Mutations at a nanobody interface with a cyanobacterial secretion domain

This site asks a binder to satisfy two kinds of chemistry at once: loops rich in acidic side chains and available backbone groups, and a neighbouring patch of aliphatic and aromatic residues flanked by arginines. The target is a type I secretion C-terminal target domain-containing protein from Cyanophyceae, possibly just one domain of it, and the binder is a nanobody. All structures and binding outcomes here are computed, not measured, with outcomes taken from a model's score for the interface.

Target sequence: ADIFRYNSLVDIGDTITDFEVGIDKIDLSELLSGINYSGSNPIDDSYVKFRSLGSDTIVQIDPDGIGSARALNFIRLQNVSAILMNNPDNFIF

Starting nanobody: QVQLVESGGGLVQAGGSLRLSCAASGSISSSYTMGWYRQAPGKQREVVATSWDDGLTFYADSVKGRFTISRDNDKNTVDLQMNNLKPEDTADYYCRAGRLSSRVGGYDYWGQGTQVTVSS

Structure prediction before any mutation:
């Protein structure tokens, strides 16, 4: 089990080639703290979103949460289902 | 080993244009992302624009509509066309490439930087 840590929006544009849903985790805790997120579930609060791109998933960060028009394409997960990735258990918040 | 070489920086008057170019030497995975970052004196480095291999792009709000990133996968180059430049665009500009991560490791390549100065 691996942890892929991202500390700020400067880390935008990473591609993870071998993420294992249900085993590996993406740590966004420092990034979310840096954009002043203070809730308990960033997915429910629309700070973390998911978009399918062929067989891949784009994990998006919305720094103000509510407005989807400003979501940033943050990282790409190769060969990962967006449906399966859309689960807080895949993250450390 | 991959090296990134930036070019095209310099002094330009406000309202002017510059085109930055970044060439990667060596092999980079076809799935890599290329992008431009900048750091002004006394400020943190910030992302300017990124381009993934499939044409997906990102632009910082401060440069949208003025800057255009373009990528040539055959030449392993990424360019940044900077139009309507403002004094606040003054910074060292850095190319970044090869943002891939895996359980067995990953890599992250930075260029040496090129200085852009915009005079009022």
């Amino acid at each position: 089990a691996d942890i892929f840590r991202y500390n700020s929006l400067v880390d935008i544009g990473d591609t993870i080639t071998d993420f294992e849903v249900g085993i590996d985790k993406i740590d966004l805790s420092e990034l979310l703290s840096g954009i002043n997120y203070s809730g308990s579930n960033p997915i429910d609060d629309s700070y973390v979103k998911f978009r399918s791109l062929g067989s891949d998933t784009i994990v998006q960060i919305d720094p103000d949460g509510i407005g989807s028009a400003r979501a940033l394409n943050f990282i790409r997960l190769q060969n990962v289902s967006a449906i399966l990735m859309n689960n807080p258990d895949n993250f450390i918040f | 080993q991959v090296q990134l070489v930036e070019s095209g920086g310099g002094l330009v008057q406000a309202g002017g244009s510059l085109r930055l170019s970044c060439a990667a030497s060596g092999s980079i995975s076809s799935s890599y992302t290329m992008g431009w970052y900048r750091q002004a004196p006394g400020k943190q480095r910030e992302v300017v624009a990124t381009s993934w291999d499939d044409g997906l792009t990102f632009y910082a709000d401060s440069v949208k509509g003025r800057f255009t990133i373009s990528r040539d996968n055959d030449k392993n180059t990424v360019d940044l066309q900077m139009n309507n430049l403002k004094p606040e665009d003054t910074a060292d500009y850095y190319c970044r490439a090869g943002r891939l991560s895996s359980r067995v490791g990953g890599y992250d390549y930075w260029g040496q930087g090129t200085q852009v100065t915009v005079s009022s």

Numbering runs sequentially along each chain, without an antibody scheme. Mutations are always in the nanobody, and target residues are marked as such. Each trial is made on the baseline, the best design so far.

Trial 1 combines D53R and L56M in CDR2 with R99S in CDR3, and is predicted to weaken binding. In the baseline, D53 forms a salt bridge with target R76, L56 rests on target N73, and R99 meets target D11, D14 and T15. The variant has no reliable pose. Placing arginine opposite arginine and removing a positive charge from an acidic loop are both plausible causes.

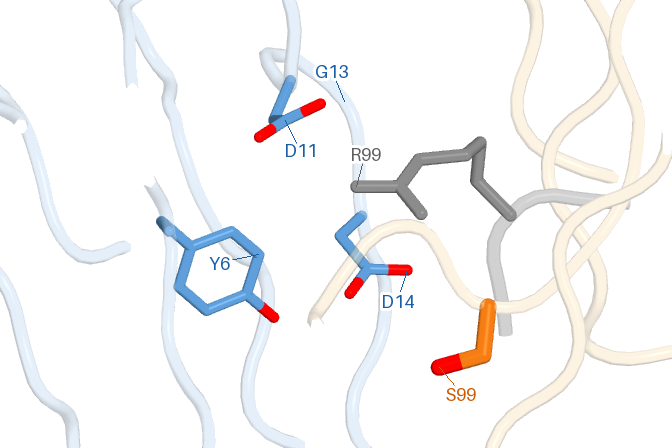
R99S near target D11 and D14, with the old side chain gray, the new one orange and target residues blue. In every panel, a dashed line is a polar contact in that particular model; the text goes by what most predictions agree on, which may be fewer bonds.

Trial 2, with T50R and L56F in CDR2 and R103K in CDR3, is inferior by the score. T50 originally grazes target I12, L56 contacts target N73, and R103 pairs with target D2, D18, E20 and D24. No dependable complex emerges. A long, charged arginine may fit poorly beside target I12, but the mutations cannot be separated here.

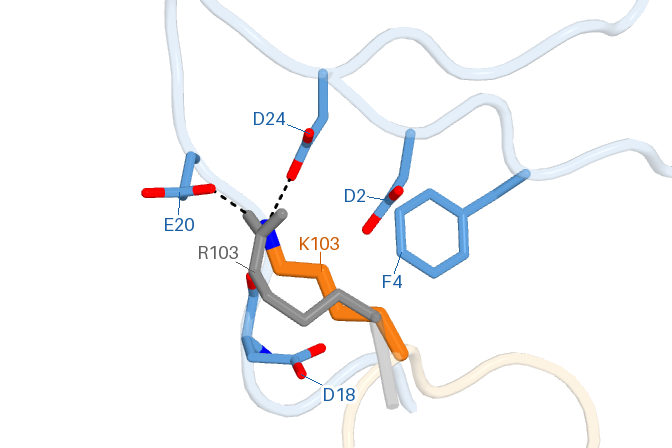
R103K beside target D2, D18, E20 and D24.

Trial 3 introduces S31T and T33F in CDR1 and L100F in CDR3, leaving predicted binding about the same. Residue 31 loses its faint contacts. F33 gives up a hydrogen bond to the backbone of target G13 but adds packing on target I12, while F100 stays on target T15 without the backbone bond to target D14. Added packing may offset the lost polar contacts. The starting design remains the baseline.

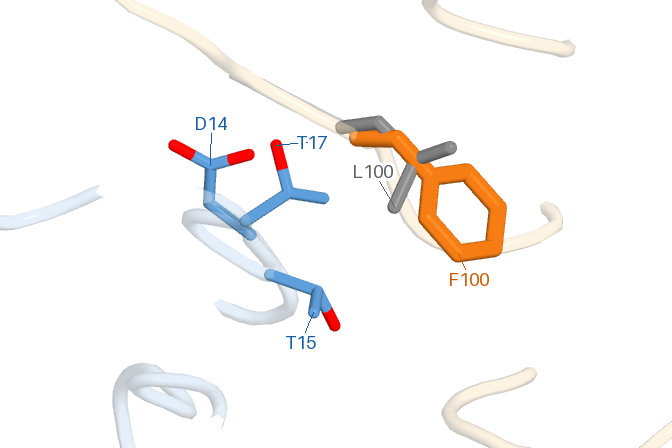
L100F near target D14, T15 and T17.

Trial 4, S101L in CDR3, is predicted to strengthen binding greatly. Serine lies against target F4 and hydrogen-bonds to target D14. Leucine gives up that bond and packs on target I16, keeping the backbone pairing with target T15 and T17. Elsewhere, F58 reaches target L9 and R96 gains a salt bridge with target D11. The likely lesson is that the backbone does the polar work here, freeing the side chain to cover a hydrophobic surface. S101L enters the baseline.

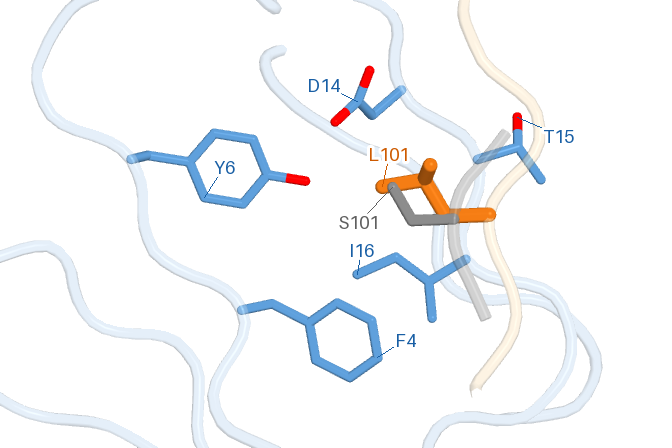
S101L among target F4, Y6, D14 and I16.

In trial 5, the variant carrying D53Y, R99K and L100S is predicted to bind more weakly. Y53 loses the salt bridge with target R76, and K99 only brushes the loop where arginine pairs with target D11 and D14. S100 trades packing on target T15 for backbone hydrogen bonds. The pose shifts, W52 leaves target F74, and D54 parts from target R51. The new hydrogen bonds apparently do not repay these losses.

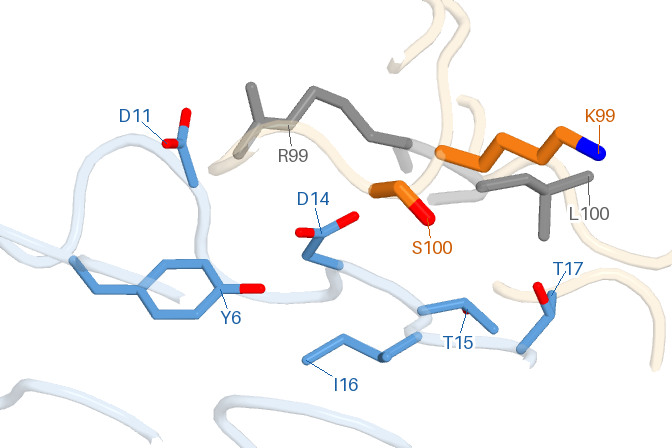
R99K and L100S near target D11, D14 and T15.

Trial 6 tests R103Q, with little change in predicted binding. Glutamine drops the salt bridges with target D2, D18, E20 and D24, yet keeps the packing and backbone hydrogen bond at target D18. The charge pairs seem to add little, perhaps because water competes well for them. The baseline keeps R103.

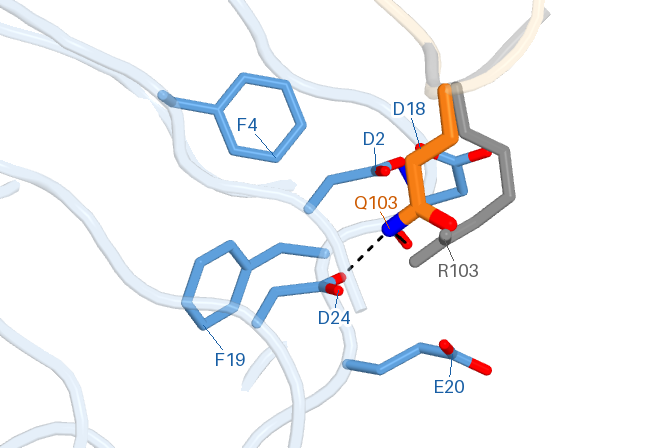
R103Q facing target D2, D18, E20 and D24.

Trial 7 brings together L56F, L100V and V104A, and is superior by the score. L56 only skims target R51 and N73, whereas the broader phenylalanine ring lies against target L72 and N73. V100 touches target T15 more lightly than leucine does, and residue 104 has no stable contact in either form. The ring is the most visible explanation, although it is not tested alone. All three mutations are carried forward.

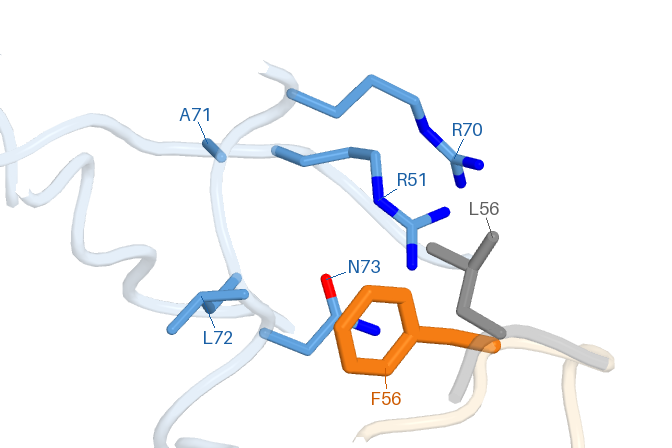
L56F beside target R51, L72 and N73.

Trial 8, comprising D53Y, G98A and R99K, is predicted to weaken binding severely. The baseline has salt bridges from D53 to target R76 and from R99 to target D11 and D14, with G98 just touching target G13. The variant finds no reliable pose. It shares D53Y and R99K with trial 5, and the added methyl at 98 may also crowd or constrain CDR3.

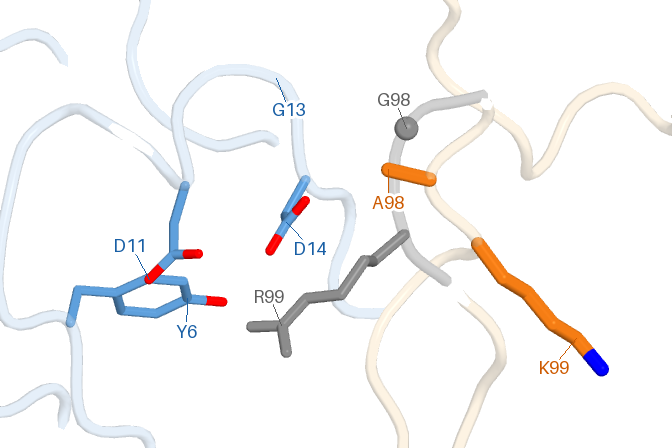
R99K and G98A near target D11, G13 and D14.

Trial 9, F58Y in CDR2, is about level with the baseline by the score. Both rings pack on target L9, I12 and L72, so the hydroxyl appears to be tolerated without contributing. F58 stays.

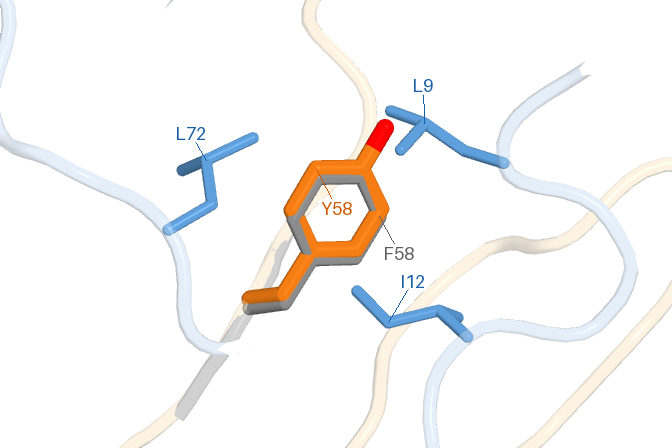
F58Y against target L9, I12 and L72.

Trial 10 applies R103K alone, and predicted binding is essentially unchanged. Lysine retains the salt bridges with target E20 and D24 and the backbone bond to target D18, while merely packing on target D2. As with glutamine, the side chain seems to matter little, and the mutation is not kept. With L56F also accommodated, T50R becomes the main suspect in trial 2, though the baseline has since changed.

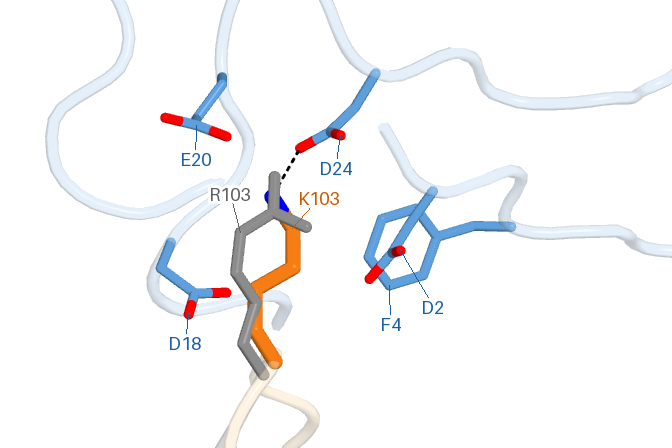
R103K with target D2, D18, E20 and D24.

In trial 11, the variant with D54K, G98D and R103Q is predicted to bind far more weakly. No trustworthy pose is available to show the new contacts. D54K puts a positive charge where aspartate pairs with target R51, and G98D brings an acid close to target G13 in an already acidic loop. Either is a likelier cause than R103Q, which is neutral in trial 6.

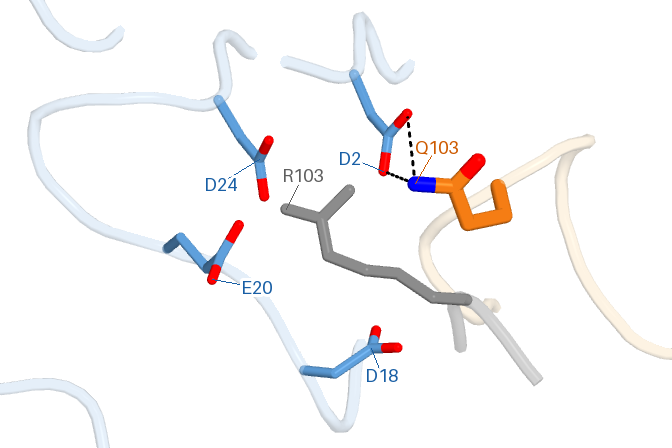
R103Q near target D2, D18, E20 and D24.

Trial 12, R96K in CDR3, is far inferior by the score. Arginine both hydrogen-bonds to the backbone of target V10 and forms a salt bridge with target D11; lysine sustains neither. F58 also loses target L9, and L101 loses target I16. Because the charge is conserved, the result suggests that the reach and multiple donors of the guanidinium group hold this region together.

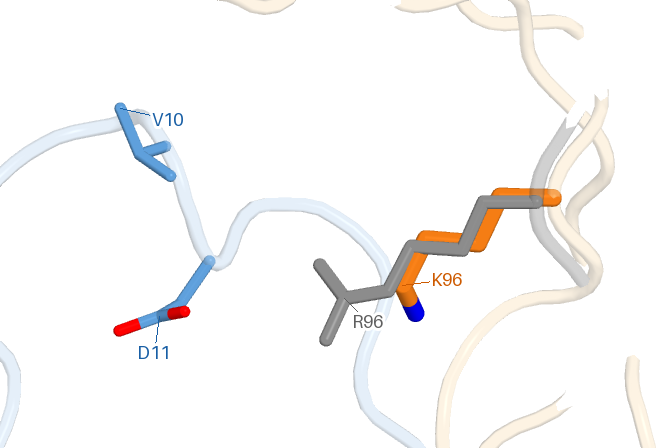
R96K beside target V10 and D11.

Trial 13 makes D54N in CDR2, with no appreciable effect on predicted binding. The salt bridge with target R51 disappears and contact with target L53 fades. F56 moves from target L72 onto target R51, and framework V47 gains target I12. This charge pair appears dispensable, but the baseline keeps D54.

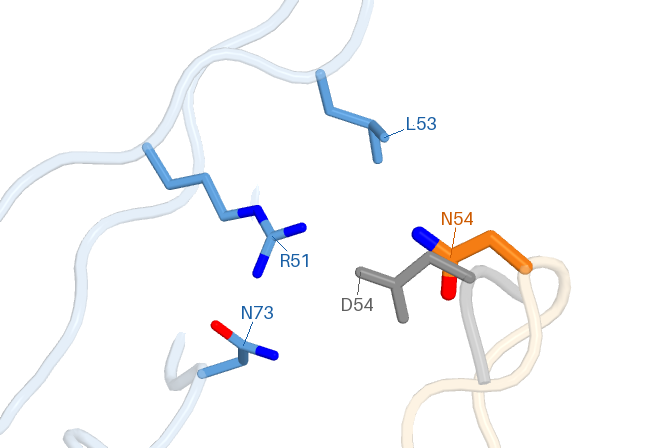
D54N near target R51, L53 and N73.

Trial 14 combines D53W, F56W and G98S, and is predicted to weaken binding. W53 replaces the salt bridge with packing on target L53 and R76, W56 extends to target I12, and S98 hydrogen-bonds to the backbone of target G13. Y32 meanwhile loses target T15, R76 and Q78. The extra contacts bring no net benefit, possibly because the bulk unsettles the fit or the lost salt bridge outweighs them.

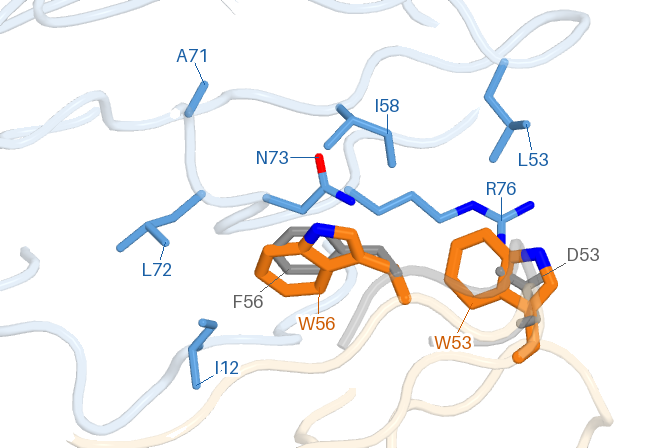
F56W and D53W among target I12, L53, L72, N73 and R76.

In trial 15, the F58P variant is predicted to bind much more weakly. Phenylalanine spans target L9, I12 and L72, while proline scarcely reaches the last of these, and Y32 loses target T15 and Q78. Given the tolerance for tyrosine, a broad ring seems important, though proline may also distort the nanobody's strand.

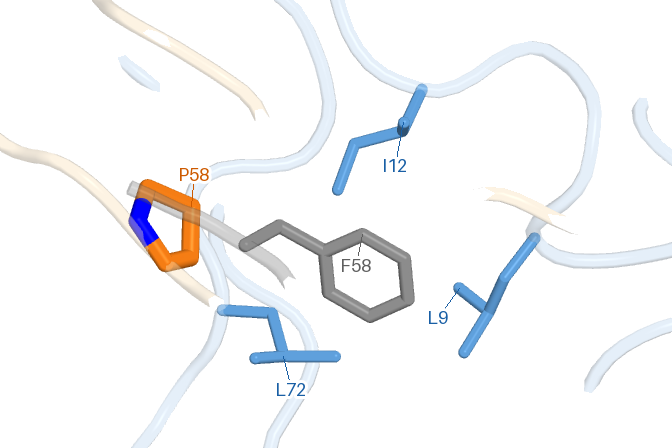
F58P facing target L9, I12 and L72.

Trial 16, with Y32Q in CDR1 and R99K and S102A in CDR3, is markedly inferior by the score. Q32 keeps none of tyrosine's contacts with target T15, R76 and Q78. K99 retains backbone pairing with target T15 but loses the salt bridges with target D11 and D14, and residue 102 remains in light contact. R96 also loses its bond to target V10, and framework Y37 its packing there. A loosened hold on this loop is a plausible cause.

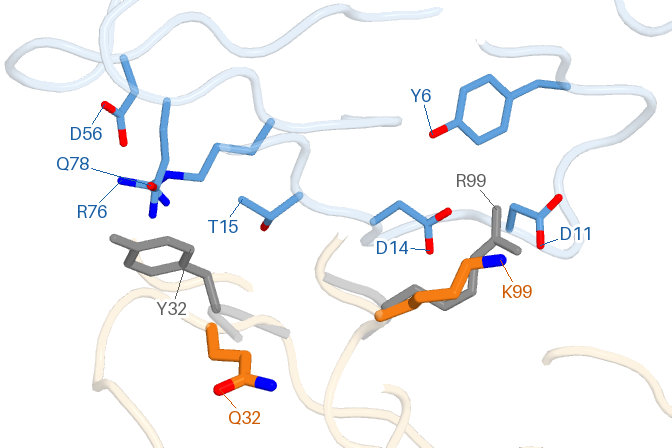
R99K and Y32Q near target D11, D14, T15, R76 and Q78.

Trial 17, Y32S, is predicted to strengthen binding. Tyrosine packs on target T15, R76 and Q78 and hydrogen-bonds to the last. Serine instead makes a hydrogen bond to target T15, and S102 gains one to target T17. The smaller side chain may let the loops settle closer, which also suggests that losing the ring does not by itself explain trial 16. Y32S joins the baseline.

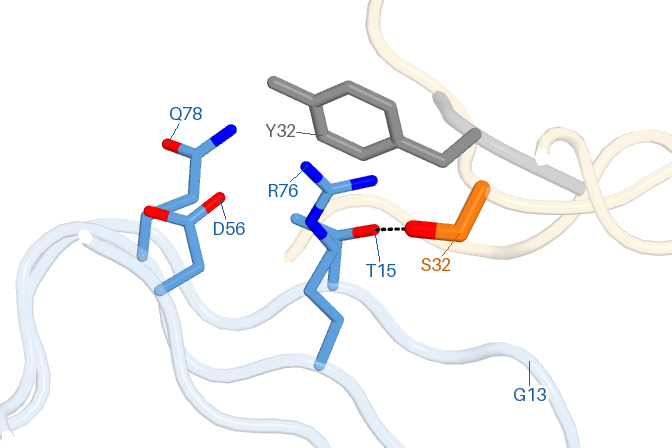
Y32S near target T15, R76 and Q78.

The best design carries Y32S, L56F, L100V, S101L and V104A. It has a confidently modelled interface and is predicted to bind far more tightly than the starting nanobody.

Final nanobody: QVQLVESGGGLVQAGGSLRLSCAASGSISSSSTMGWYRQAPGKQREVVATSWDDGFTFYADSVKGRFTISRDNDKNTVDLQMNNLKPEDTADYYCRAGRVLSRAGGYDYWGQGTQVTVSS

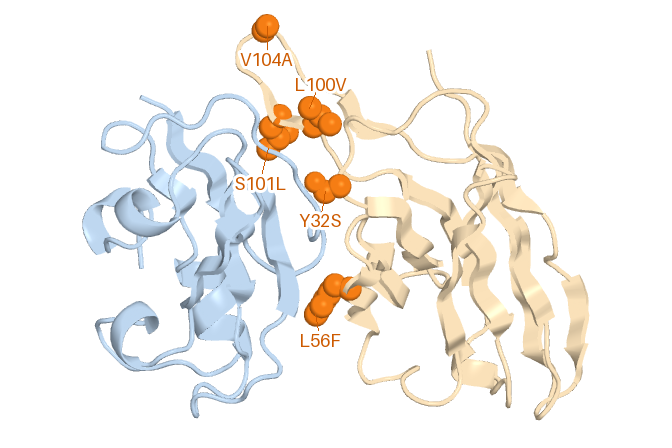
The final complex, with the target pale blue, the nanobody pale orange and the side chains that differ from the start as orange spheres.

Against this target, the predictions favor a CDR3 whose backbone pairs with target T15 and T17, with leucine at 101 covering target F4 and I16. They favor arginine at 96 for target V10 and D11, and an aromatic ring at 58 across target L9, I12 and L72. Serine at 32 suits target T15, and phenylalanine at 56 probably suits target L72 and N73. W52 and framework Y37 also contribute contacts, although neither is varied.

D53 opposite target R76, G98 near target G13, and R99 between target D11 and D14 are prudent to keep: every variant changing them is predicted to bind more weakly, but always with other mutations present. The charges at 54 and 103 appear optional. The predictions most clearly disfavor lysine at 96 and proline at 58, and more tentatively arginine at 50 and charges that face like charges on the target.